# Minibinder interface review: a bacterial IrrE N-terminal-like domain

A lone phenylalanine sits among the aliphatic side chains of the strands at this site, with aspartate-bearing loops alongside. The target is a bacterial IrrE N-terminal-like domain-containing protein, and the binder is a helical minibinder of 83 residues.

Target sequence: MTTKSIISAALKLRREYGNIYNLIRDKGIILKYVDLDSSIRGLSVDNVIFINSSISSFEKEFVIAHEVGHYEFHDDSIRQFSKIEAFKGSREETQANLFATIFLQAKYKDCDNNDEIQKIINYVWCNYLNFK

Starting binder: MEKEVKKLAKQLVRGEITPKEIAKKIRKAYPSLSPIEAQVILAFVQADDPELYKAIMRYLKKKGLSDSPEEKIISTIFKVLRS

Predicted starting complex, target first:
């Protein structure tokens, strides 16, 4: 998948479904909240997305959309979204972050060192969306 | 072995161990399990959902793991949870 093809797909899916929860419902994706290892935000297997119940409600939608990105574009293994994951994650993790950023229309904004999701969004903007 | 997994699953149902404890004990007993597979087990025992079981079995079949230790661990836990 190229950067442009991921952006196109995310915009198309956003037009079709409006929000991530409508997409999950229509695609038959099973969403579960469970207590996972503290280093993990979420994980996906087949059509099931697990979200760590310990993540904040502010982070929740982004983590869900990240896992949906794996469902849409990555079909070969169990995936996890680590709380410690660097901006230079695997190609597939970067693609999931790009999908989530575009689908949710998340915006670049100044943030402190403790807002790791906003740092991911800002990285996507700076490196793939030609901001600044 | 299935006997050890069955023992642990019964302890879980009786409240003698937590979901995190059974995941750790299984990982220790079966070191060939990857850390992510241990997290799948942890998630599975908490959700206790037949649709999740089906999803995991589809994944294992897709990866050629239908008769694997992973399949036997998950199926043994599922049988105890649903009994």

All structures and changes in binding here are computed predictions, not laboratory measurements. Each mutant is built on and compared with the reference, the best design so far. Residues belong to the binder unless marked as the target's.

## Helices 3 and 4 against the strands and loops

M57->K replaces a helix 4 methionine that has no lasting contact with the target. Its predicted effect on binding is essentially nil, so the starting design remains the reference. The lysine also finds no partner, which probably explains the tolerance, although K63 loses its contact with target D76.

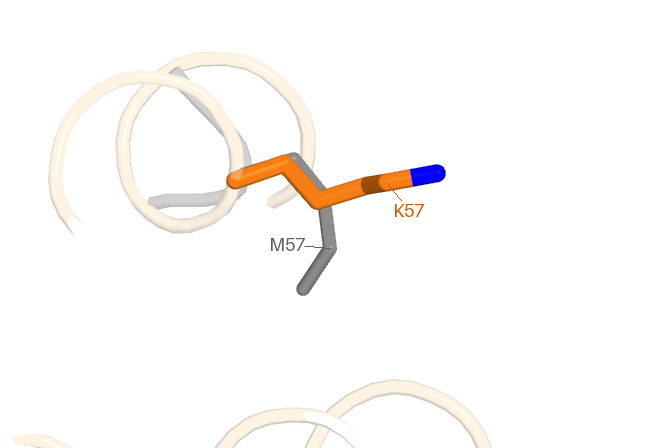
M57->K, with the old side chain gray and the new one orange; target residues, blue in other close-ups, are too distant to appear. Throughout, dashed lines are the polar contacts of just the one model drawn; the discussion ignores those that don't recur across predictions.

A43->V enlarges a helix 3 alanine that rests against target F50. With it, the modelled binder appears to bind far less tightly. The valine meets target L36 and L43 instead, while K20, Q39 and L42 lose their respective contacts with target D35, D37 and L36. A branched side chain seems too bulky to let the helix settle.

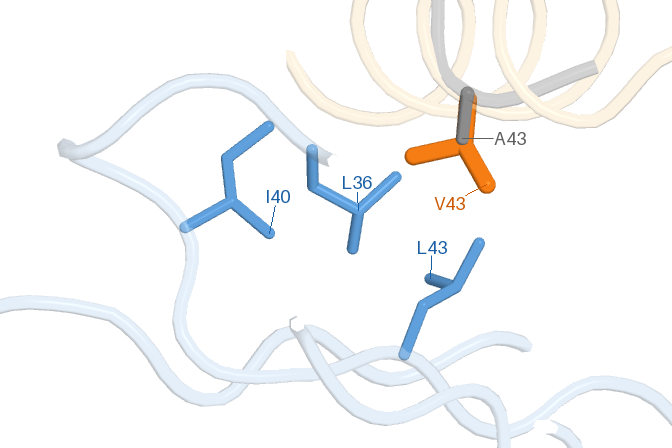
A43->V with target L36, I40 and L43, the old binder overlaid on the new pose.

R58->Y replaces a helix 4 arginine that forms a salt bridge with target D46 and a hydrogen bond with target N47. The substitution is predicted to destabilize the complex greatly. The tyrosine only grazes target D46, which Y59 now also contacts. Losing the charge pair probably matters because nothing else in this reference supplies it.

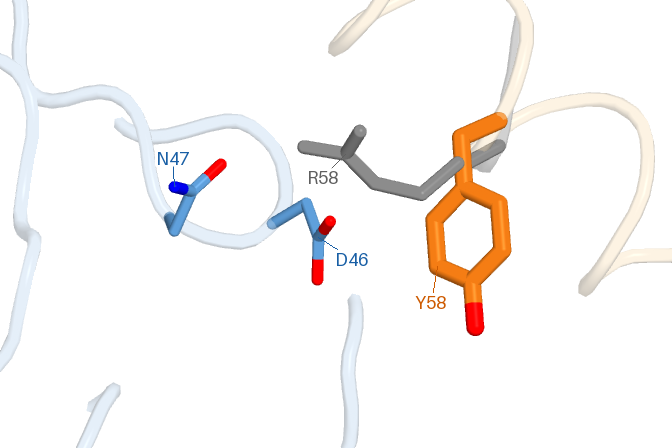
R58->Y beside target D46 and N47.

Q39->K changes a helix 3 glutamine that hydrogen-bonds to the backbone of target D37 and lies against target I40. Once lysine is in place, expected affinity is much lower. It contacts target Q80 and the binder shifts: K20 trades target D35 for D37, Q46 reaches target L36 and the D37 backbone, and I36 leaves target I78 and R79. The glutamine's amide likely helps hold the helix in register.

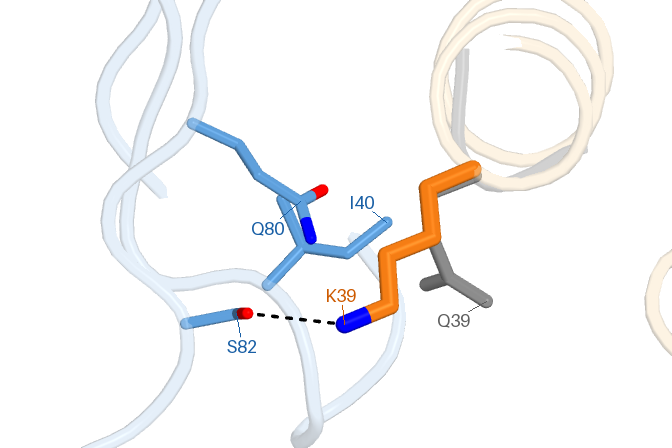
Q39->K with target I40, Q80 and S82, the old binder overlaid on the new pose.

K63->G removes a helix 4 side chain that leans on target D76. Its computed effect is to reduce binding sharply. No reliable bound arrangement emerges, so contacts cannot establish the cause, though lost packing and glycine's tendency to loosen helices may both contribute.

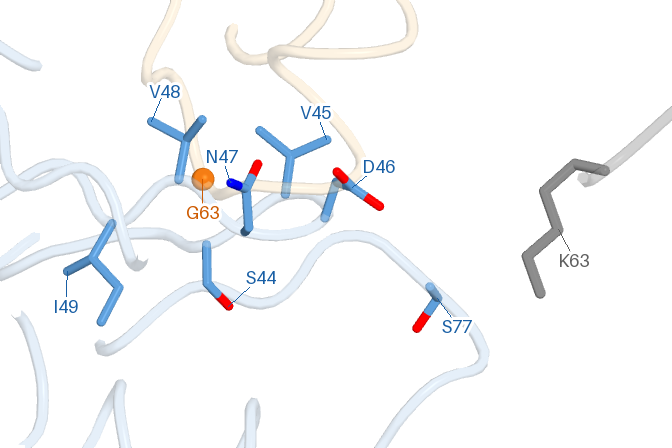
K63->G overlaid on the earlier pose, near target V45, D46, N47 and S77.

L52->K puts a charge where a helix 4 leucine covers target V48 and F50. With lysine, the binder is predicted to hold the target far less tightly, and its placement becomes uncertain. Burying a charge against this nonpolar patch is the likely cost.

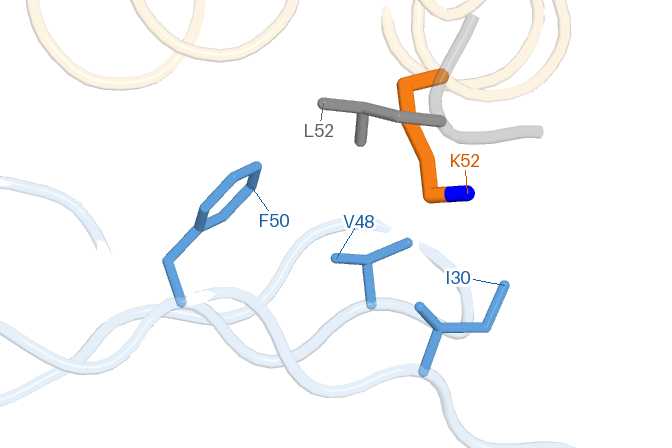
L52->K facing target I30, V48 and F50.

A43->E exchanges the alanine on target F50 for an acid. The modelled outcome is a much less stable complex, with no dependable pose. Like valine, glutamate probably needs more room than this position offers, and it also brings charge to a hydrophobic surface.

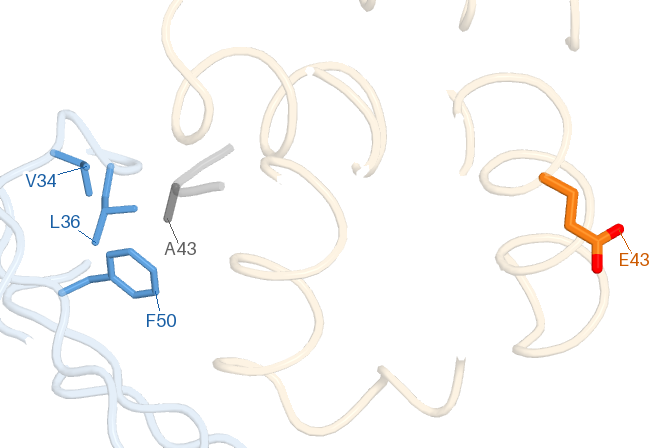
A43->E overlaid on the earlier pose, with target V34, L36 and F50.

Q39->V places a short, nonpolar side chain where glutamine reaches target I40 and the D37 backbone. Once it is in the sequence, predicted affinity falls steeply, and the binder cannot be placed with confidence. Neither valine nor lysine reproduces the glutamine's neutral amide, which suggests that its backbone hydrogen bond matters.

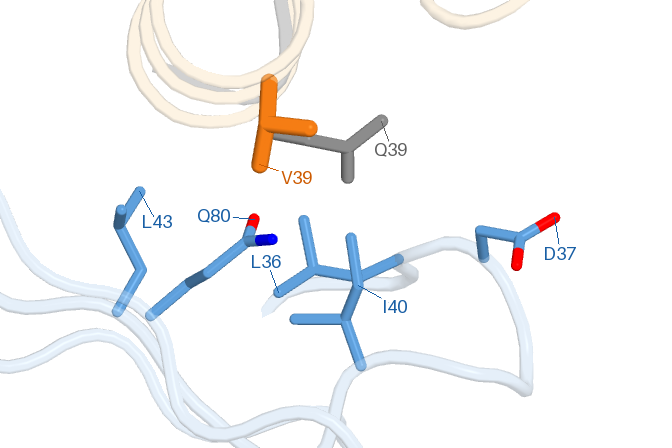
Q39->V among target L36, D37, I40, L43 and Q80.

## The periphery and the strand surface

K62->R alters a helix 4 lysine with no persistent target partner. Its predicted effect is to improve binding, and the mutant becomes the reference. The arginine forms salt bridges with target D46 and D76. Since the charge is unchanged, the gain probably comes from the broad guanidinium group spanning both loops.

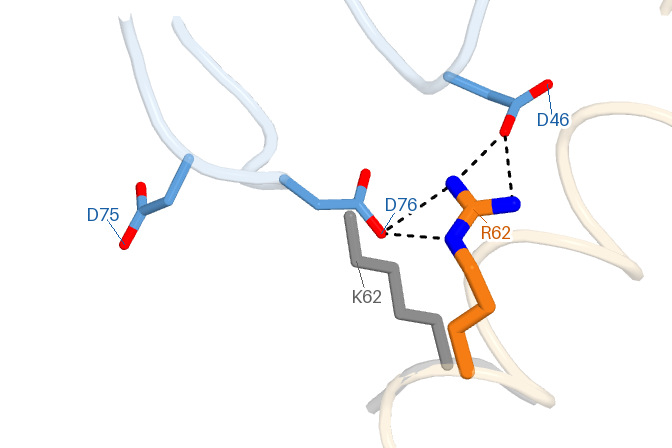
K62->R with target D46, D75 and D76.

E37->M replaces a helix 3 glutamate that makes no regular contact with the target. With methionine, the modelled binder appears to bind more tightly, and the substitution is carried forward alongside R62. The new side chain only brushes target I78, too little to explain the gain. Removing a negative charge near an aspartate-rich site may help.

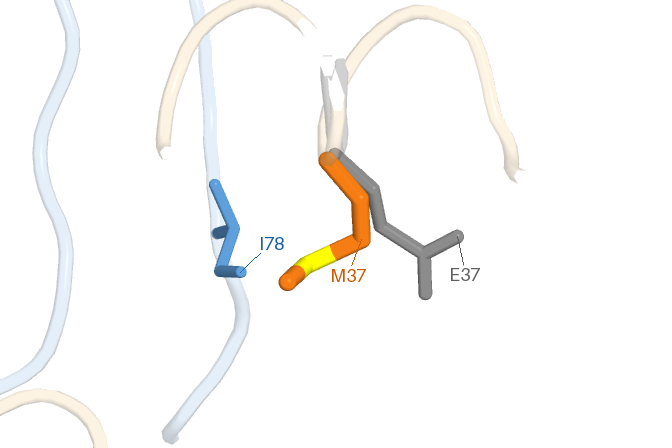
E37->M near target I78.

A23->V enlarges a helix 2 alanine outside the interface. The computed stability of the complex is about the same, so the reference stands. The valine also stays clear of the target, likely the reason it matters little. Elsewhere, R62 adds packing against target D76 and I36 loses target Q80.

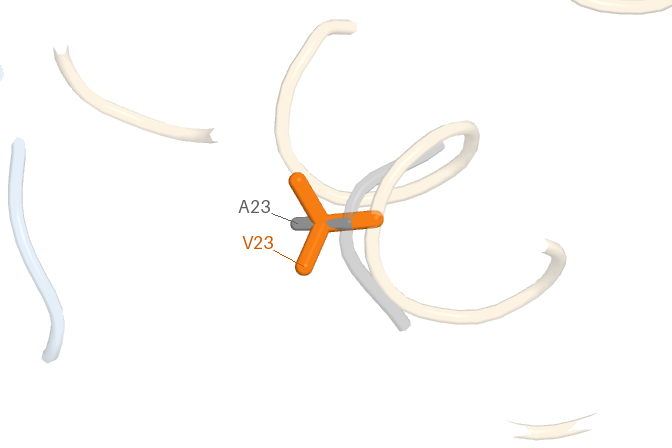
A23->V, with no target residue near enough to show.

L52->V shortens the leucine lying over target V48 and F50. Once valine is present, expected affinity is higher, and this mutant becomes the reference. It keeps those contacts and adds target K32, which A47 now touches too. A smaller side chain may let the binder sit closer while, unlike lysine, keeping the patch nonpolar.

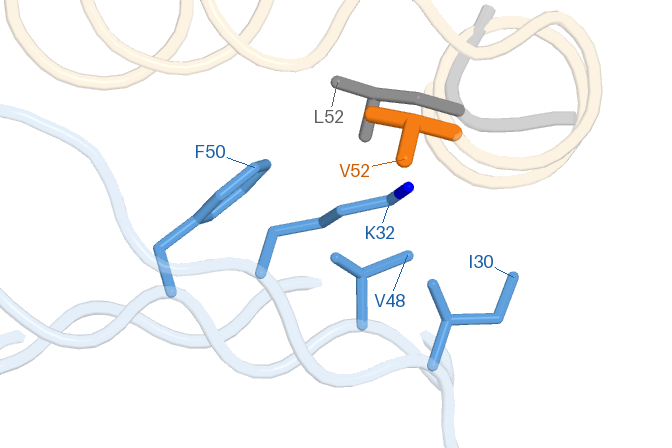
L52->V against target I30, K32, V48 and F50.

## Along helix 3

F44->L replaces a ring that only skims target F50. Its predicted effect on binding is negligible, and F44 stays. The leucine makes no lasting target contact, suggesting that the glancing aromatic contact contributes little.

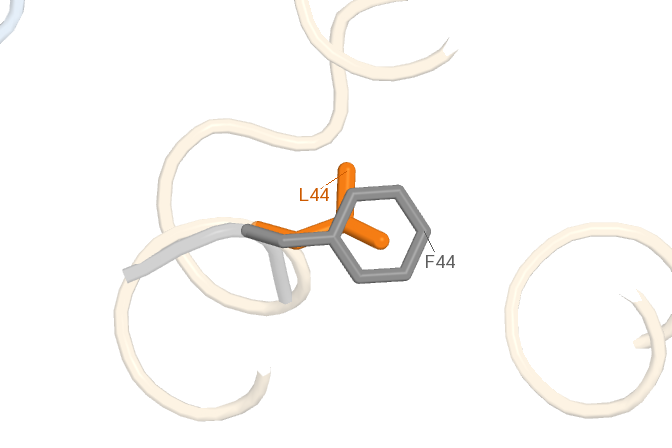
F44->L, with no target residue close enough to draw.

I36->L moves the branch point of a side chain nestled against target I78, R79 and Q80. With leucine, the modelled binder appears to bind about as tightly, so I36 is retained. Contact with target I78 and Q80 survives without R79, so similar hydrophobic bulk seems sufficient.

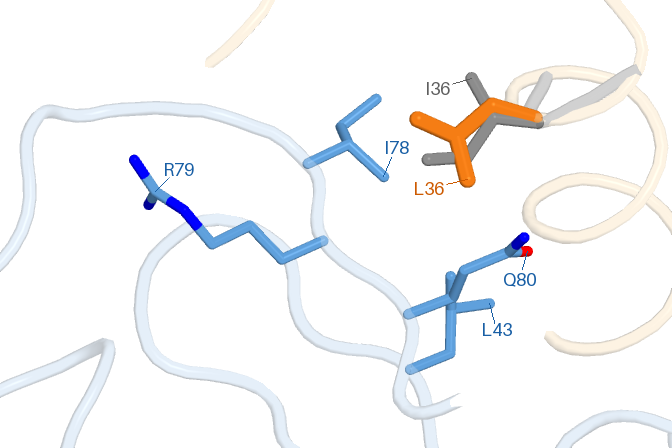
I36->L beside target L43, I78, R79 and Q80.

A47->G removes the methyl group touching target K32. This leaves the predicted stability of the complex essentially unchanged, and the reference keeps its alanine. The contact disappears, which suggests it is not the main source of the gain from L52->V.

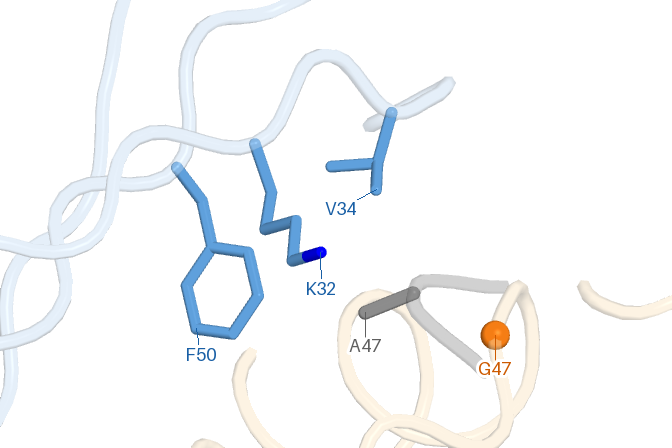
A47->G near target K32, V34 and F50.

## Around the target's acidic loops

R58->D reverses the charge of the arginine paired with target D46 and N47. Once aspartate is in place, expected affinity is about the same, and R58 stays. The aspartate has no stable target contact. R62 now also pairs with target D46 and may cover the loss, as it could not for R58->Y. Both the replacement and the background differ, however, so this remains an inference.

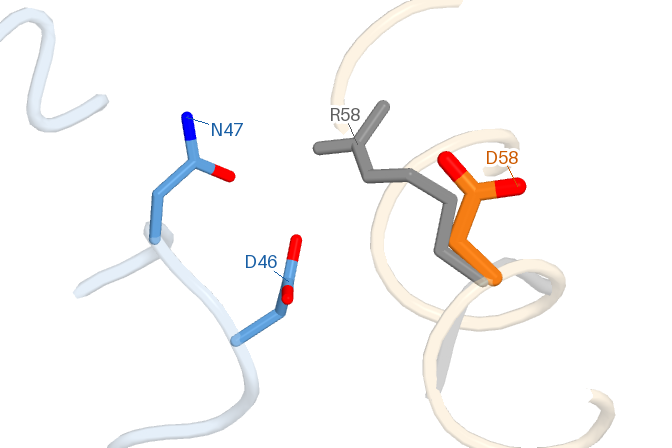
R58->D beside target D46 and N47.

K20->V replaces the helix 2 lysine that forms a salt bridge with target D35. It does essentially nothing to computed binding and is not adopted. The valine does not engage the target. The bridge may be dispensable because Q46 also holds target D35.

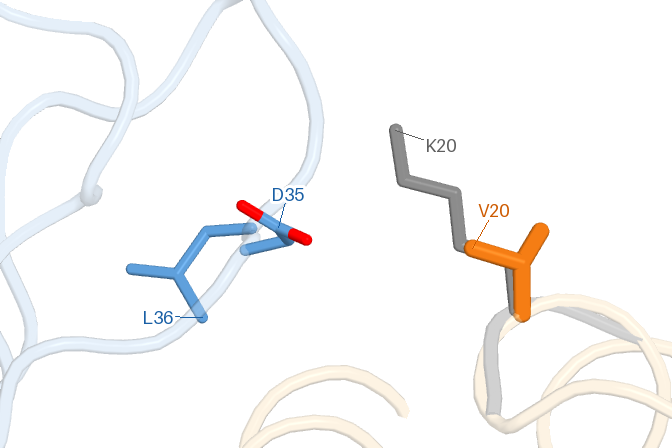
K20->V near target D35 and L36.

A55->I enlarges a helix 4 alanine that touches target D46. With isoleucine, the binder is predicted to bind about as tightly, leaving the reference in place. It keeps target D46 and adds V48, while K20 and E51 gain packing against target D35 and I30, respectively. These gains may be offset as Q39 loses target I40 and R58 loses its hydrogen bond to target N47.

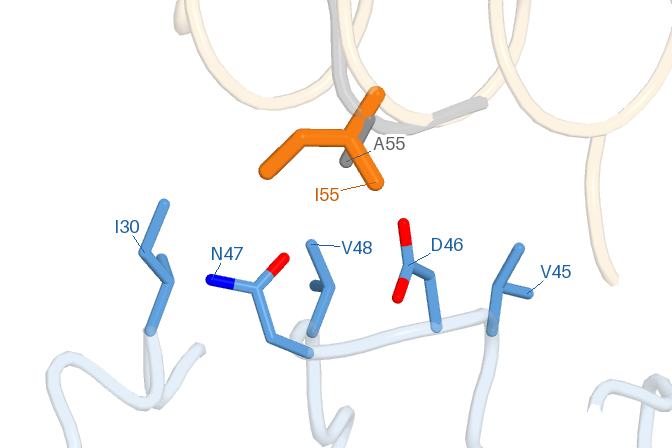
A55->I among target I30, V45, D46, N47 and V48.

## The whole interface

The best design carries E37->M/L52->V/K62->R. It is predicted to bind far better than the start, with a confidently modelled interface.

Final binder: MEKEVKKLAKQLVRGEITPKEIAKKIRKAYPSLSPIMAQVILAFVQADDPEVYKAIMRYLKRKGLSDSPEEKIISTIFKVLRS

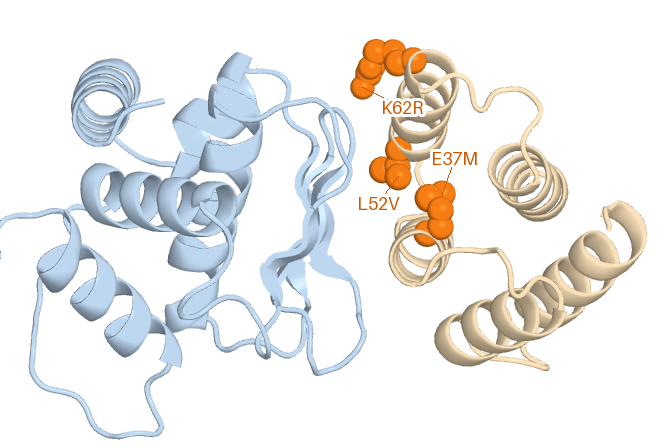
The final complex, with the target pale blue, the binder pale orange and side chains that differ from the start as orange spheres.

The predictions favor compact, nonpolar side chains over target F50: alanine at binder position 43 and valine at 52. On one flank, they favor glutamine at 39 to hydrogen-bond with the target D37 backbone. Q46 similarly engages target D35, though no mutant tests it. Near target I78, isoleucine or leucine serves at 36, and methionine is preferred to glutamate at 37.

For target D46 and D76, the models favor arginine at 62, with lysine retained at 63. Arginine at 58 is worth keeping when R62 is absent. Positions 20, 23, 44, 47, 55 and 57 each tolerate the substitution tried. The predictions argue against added bulk at 43, charge over target F50, loss of the amide at 39 and glycine at 63.